Substitutions at the interface between a nanobody and a DUF4440 protein

The target is a DUF4440 domain-containing protein from Acetobacteraceae: MNKEELLNKLETEVVDLHVVLQAWFRGEGGNDPSVVTRHFDADFQMVGAAGRVLSCAVFAAALPGLYGSRPGLVMEIQNVEIRHVFNGGVVGFYREIQTQGEQRTERWSSVVLVDGEEGFVWKQLHETFCS

The starting binder is a 121-residue nanobody: ELQLVESGGGLVQAGGSLTVSCAASGFTLSYNNMGWSRQAPGKERELVAGIDSDGSTTYADTVKGRFTISRDNAKNTLYLQMNSLKPEDTAMYYCARLVKRSDGANYALYWGQGTQVTVSG

The site combines a helical face of the target, where acidic E4, E11 and D16 lie among nonpolar L7, V15 and V19, with a stretch of strand and loop from V74 to E81. Numbering is sequential along each chain and follows no antibody scheme. The nanobody engages mainly through its third complementarity-determining region (CDR3), while framework residues E44 and R45 form salt bridges with target R26 and E76, respectively.

All structures and binding changes are computational predictions, not laboratory measurements. Each round modifies the template, meaning the best design so far.

Round 1 makes the CDR3 substitution L109T, and the predicted effect on binding is strongly destabilizing. Leucine rests against target E11, I77 and V80. Threonine instead hydrogen-bonds to E11 and pairs with the backbone of target N79, while binder Y107 and W111 gain packing. These additions apparently cannot replace the larger nonpolar side chain.

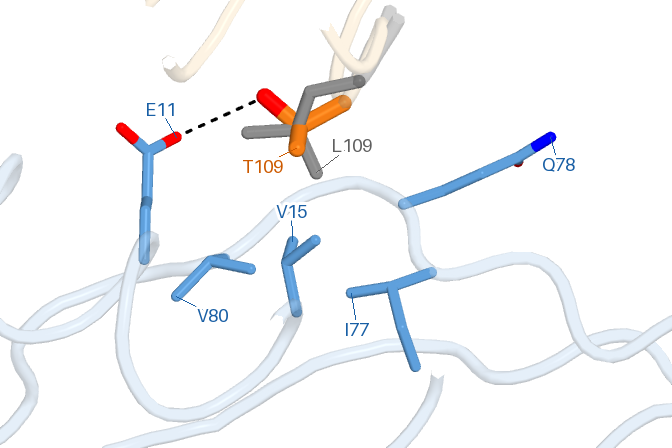
L109T is shown with the old side chain in gray, the new one in orange, and target E11, V15, I77, Q78 and V80 in blue. Each close-up shows one of several predicted models, with close polar atoms joined by dashes; the discussion ignores those that don't recur across predictions.

In round 2, L109D is predicted to greatly disfavor complex formation relative to the template. The variant has no reliable placement on the target. Aspartate would bring a negative charge beside target E11 and nonpolar I77 and V80, probably a poor match for both surfaces.

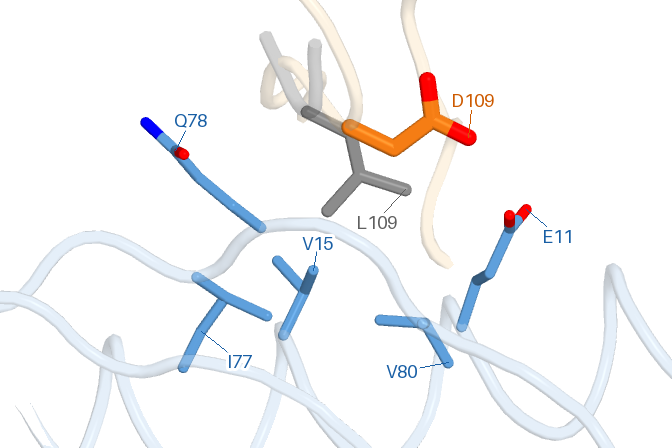
L109D is overlaid on the template's pose, with target E11, V15, I77 and V80.

With S102L, Y107R and L109R in place in round 3, modelled binding is far weaker than the template's. In the template, S102 hydrogen-bonds to target D16, while Y107 covers target V15 and V19 and bonds to the I77 backbone. No dependable complex emerges for the variant. Arginines may suit this nonpolar patch poorly, but the substitutions' effects cannot be separated.

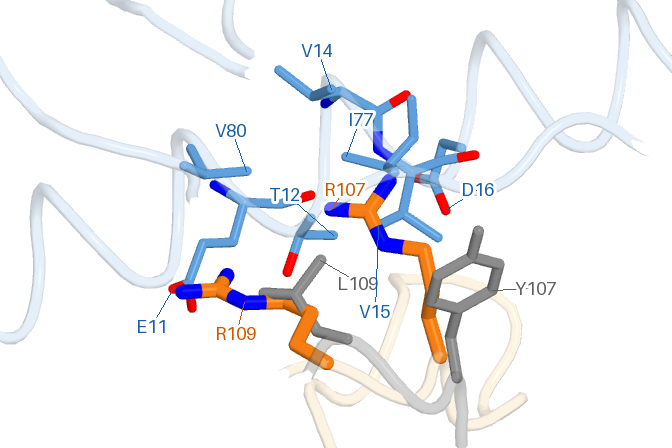
L109R and Y107R are overlaid on the template's pose, near target E11, V15, D16 and I77.

Round 4 combines R97E, S102T and Y110S, and predicted affinity sinks far below the template's. Binder R97 originally forms a salt bridge with target E11, and Y110 only grazes target N79. The variant's position is uncertain. Charge reversal opposite E11 is a plausible cause, although the other substitutions may contribute.

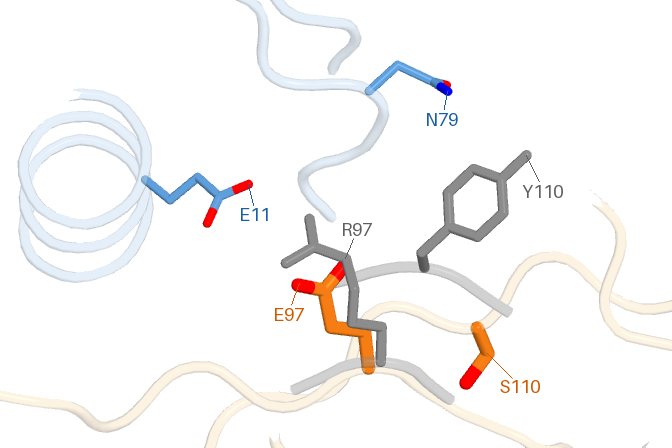
R97E and Y110S are overlaid on the template's pose, with target E11 and N79.

In the R97H variant of round 5, the binder's predicted hold on the target is weaker. The salt bridge to target E11 gives way to a marginal contact, presumably because histidine is shorter and mostly uncharged.

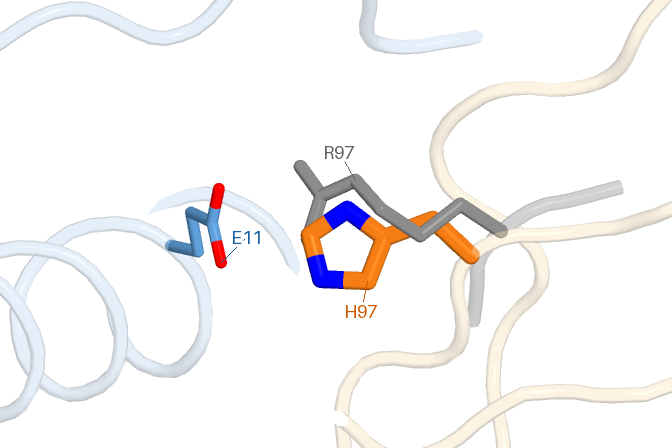
R97H is shown beside target E11.

With S102L, Y107F and L109T in round 6, computed binding comes out far weaker than the template's. No convincing arrangement is found. Phenylalanine lacks the hydroxyl that tyrosine can offer the target backbone, but L109T is already costly alone, so the hydroxyl's value remains unresolved.

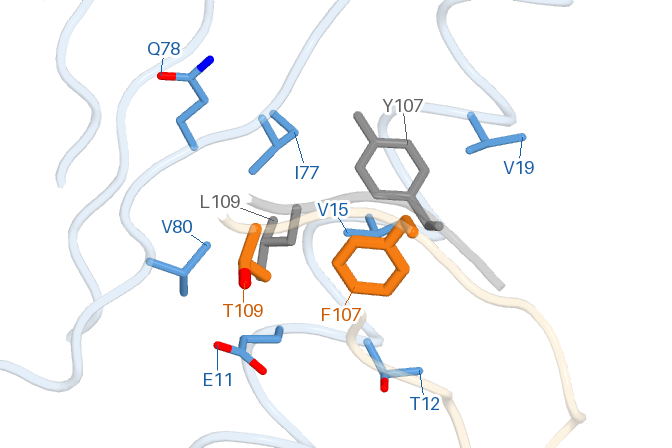
Y107F and L109T are overlaid on the template's pose, near target E11, V15, V19 and I77.

Round 7 introduces Y107I, which is predicted to be strongly destabilizing. The binder no longer has a well-defined position. Nonpolar character alone seems insufficient here: isoleucine lacks both the broad ring that covers target V15 and V19 and a side-chain donor for the I77 backbone.

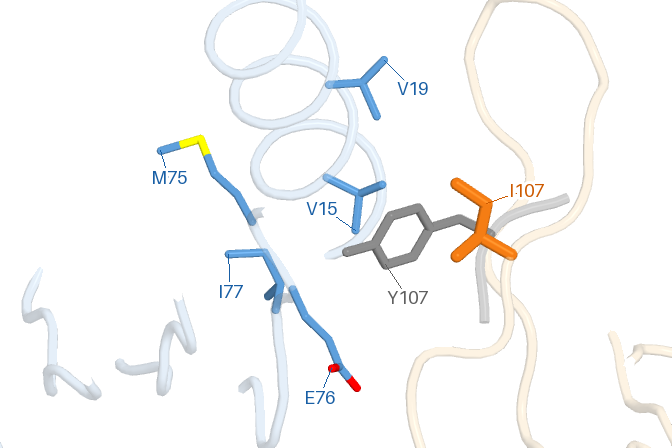
Y107I is shown with target V15, V19, M75, E76 and I77.

Relative to the template, still the starting design, S102Y in round 8 is predicted to favor complex formation. Serine's hydrogen bonds to target D16 are replaced by packing against T12 and D16 and a hydrogen bond to target E13. Binder R101 gains a salt bridge to D16, while K100 loses its backbone bond to T12. Broader coverage of the helix may explain the gain, and S102Y is carried forward.

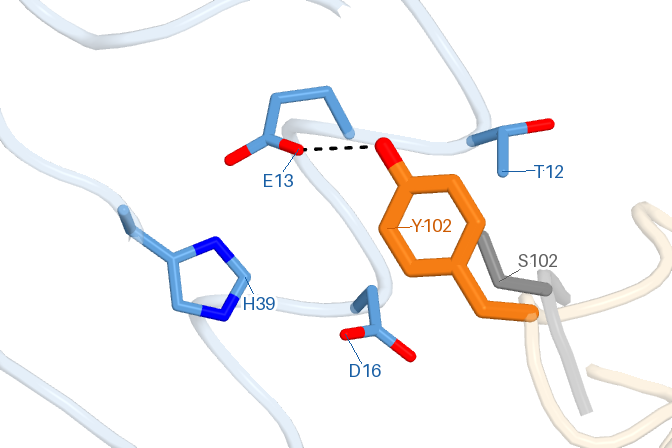
S102Y is shown with target T12, E13, D16 and H39.

With L109T placed on this new template in round 9, modelled binding is much weaker. Leucine here contacts target E11, V15, I77 and V80, whereas the threonine variant cannot be reliably positioned. Binder Y102 apparently does not compensate for removing the leucine.

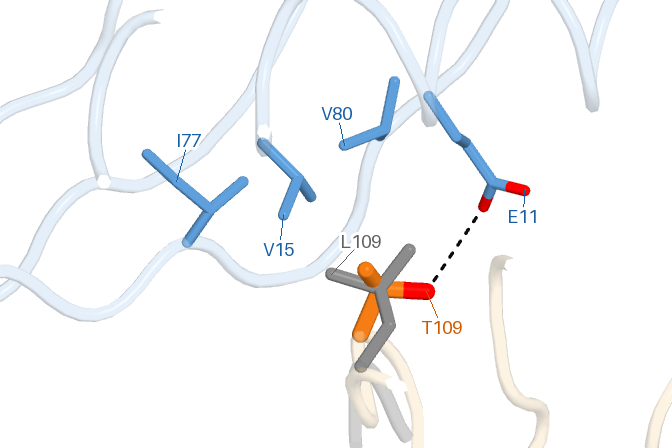
L109T is shown with target E11, V15, I77 and V80.

Round 10 combines L98R, V99S and K100Q, and expected affinity falls far below the template's. Of the original residues, only V99 packs against the target, at E11 and T12; K100 brushes T12 and L98 has no consistent partner. Lost valine packing may matter, but there is no trustworthy variant structure to confirm this.

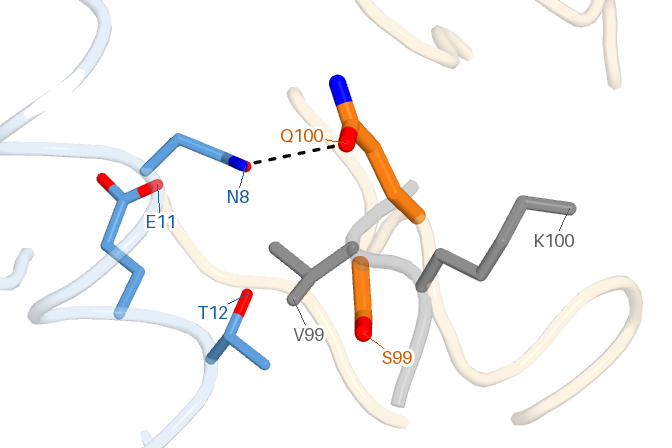
V99S and K100Q are shown with target N8, E11 and T12.

In the R97Y variant of round 11, the predicted hold on the target is much weaker. No clear binding geometry remains. Tyrosine cannot reproduce the salt bridge to target E11, which, like the histidine result, suggests a need for positive charge here.

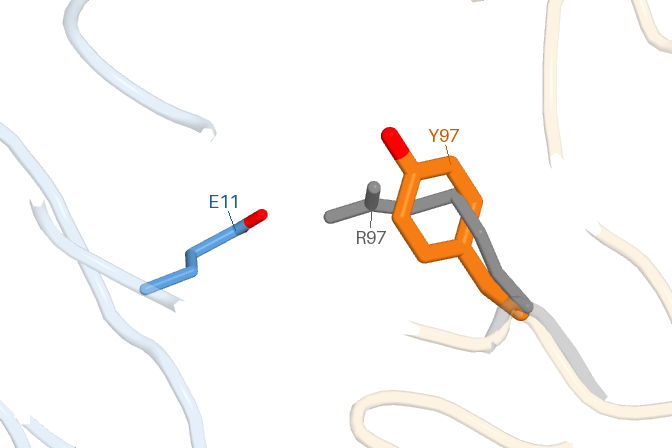
R97Y is overlaid on the template's pose, beside target E11.

With V99S alone in round 12, computed binding comes out far weaker than the template's. The binder sits differently, and serine hydrogen-bonds to target D41 in place of valine's packing against E11 and T12. Valine therefore seems to help seat CDR3 on the helix.

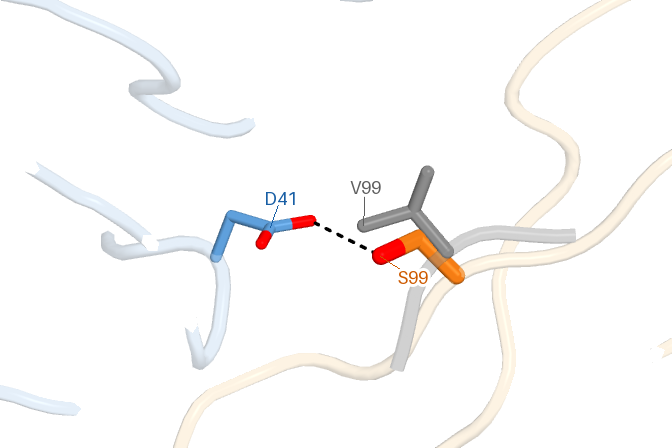
V99S is shown near target D41, with the old binder overlaid on the new pose.

Round 13 brings together R101S, Y102L and Y110V, and their predicted effect is stabilizing. The binder shifts. S101 gives up arginine's salt bridge to target D16 and most contact with V15 and V19. L102 keeps packing against D16 and adds a backbone hydrogen bond to it, without tyrosine's contacts to target T12 and E13. Where Y110 had come to hydrogen-bond with target E11 and the V80 backbone, V110 lies against target Q78 and pairs backbone to backbone with N79.

Elsewhere, binder N32 gains a hydrogen bond to target E4, and R45 and R97 gain packing against target E76 and L7, respectively. Binder V99 loses contact with target T12, as does L109 with V80. The smaller side chains may permit a better overall fit, though none can be credited individually. All three enter the template.

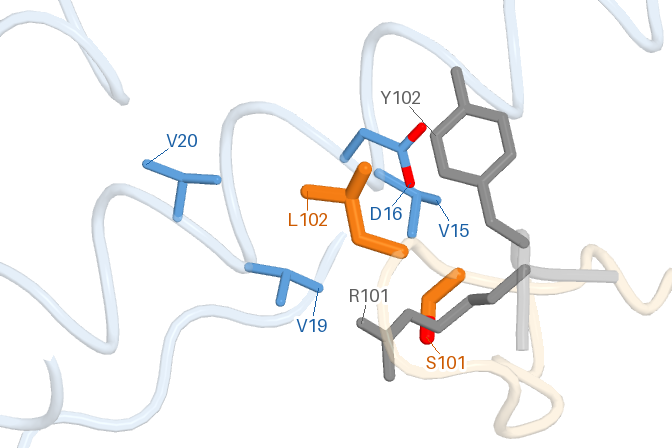
Y102L and R101S are shown near target V15, D16, V19 and V20, with the old binder overlaid on the new pose.

Relative to this template, L109T in round 14 is predicted to strongly disfavor complex formation. Threonine retains packing against target E11 and adds hydrogen bonds to E11 and the N79 backbone, but loses V15 and I77. Binder R45 also releases target E76, and R97 leaves target L7. Again, polar bonds seem a poor exchange for leucine's nonpolar contacts.

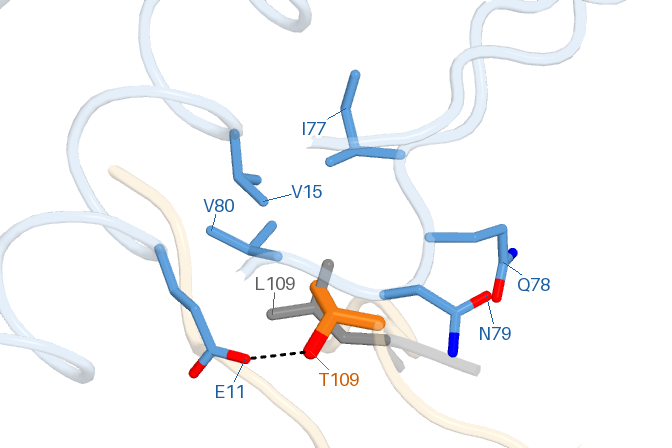
L109T is shown with target E11, V15, I77 and N79.

With Y31N in place in CDR1 in round 15, modelled binding is stronger than the template's. Tyrosine lies against target E4, which asparagine scarcely reaches, so the contacts do not explain the improvement. The substitution is retained.

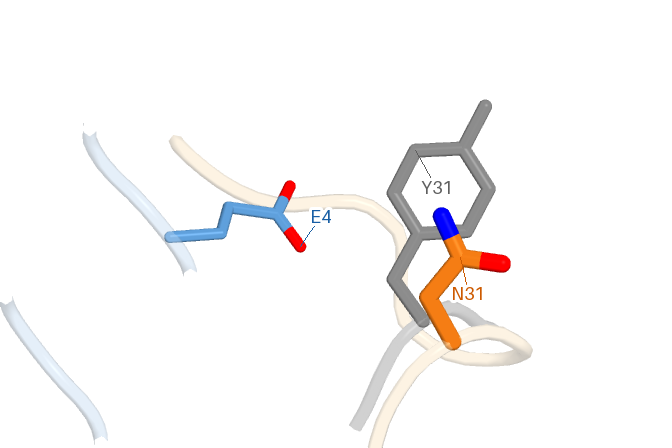
Y31N is shown beside target E4.

In round 16, the V110L variant's predicted affinity drops far below the template's. Leucine keeps neither the packing against target Q78 nor the backbone bond to N79. Binder R45 loses target E76 and N32 loses target E4, although T28 and N31 now bond to E4 and V99 regains target T12. Valine's compact, beta-branched shape may better support backbone pairing here, and it stays in the template.

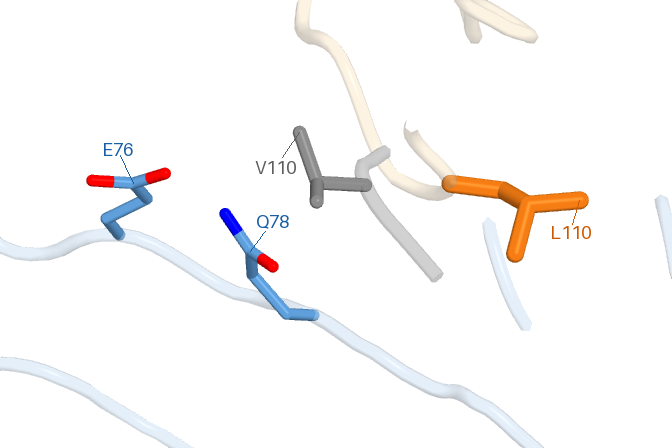
V110L is shown with target E76 and Q78.

The best design overall comes from round 15 and is predicted to bind far better than the starting nanobody, with a confidently modelled interface. It differs from the start by Y31N, R101S, S102L and Y110V: ELQLVESGGGLVQAGGSLTVSCAASGFTLSNNNMGWSRQAPGKERELVAGIDSDGSTTYADTVKGRFTISRDNAKNTLYLQMNSLKPEDTAMYYCARLVKSLDGANYALVWGQGTQVTVSG

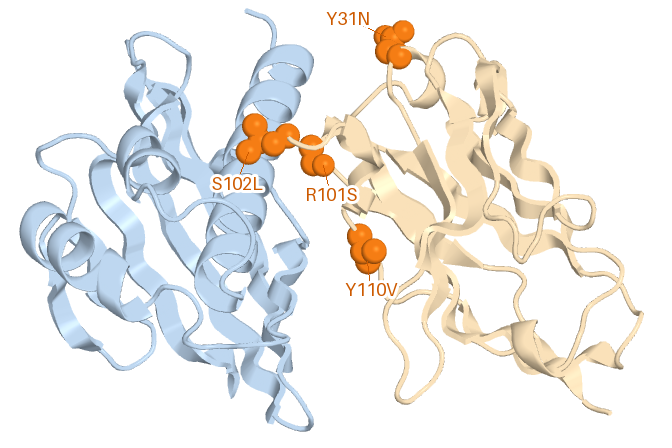
The final complex is shown with the target in pale blue, the binder in pale orange, and side chains that differ from the start as orange spheres.

The predictions favor a binder whose CDR3 covers the nonpolar surface formed by target V15, V19 and I77. This calls for leucine at binder position 109, valine at 99, and tyrosine at 107, which also hydrogen-bonds to the target backbone at M75 and I77. Long, positive side chains meet the surrounding acids, with binder R97 opposite target E11 and framework R45, never itself varied, opposite E76.

Toward the edges, the predictions favor a side chain at binder position 102 that packs against target D16: tyrosine, or leucine in the company of S101 and V110. Binder V110 and W111 make backbone hydrogen bonds with target N79, while T28 and N32 engage target E4, and asparagine is preferred to tyrosine at binder position 31. The changes to avoid are polar residues at 99 or 109, loss of the positive charge at 97, isoleucine at 107 and leucine at 110. Added hydrogen bonds do not appear to repay the loss of central nonpolar packing.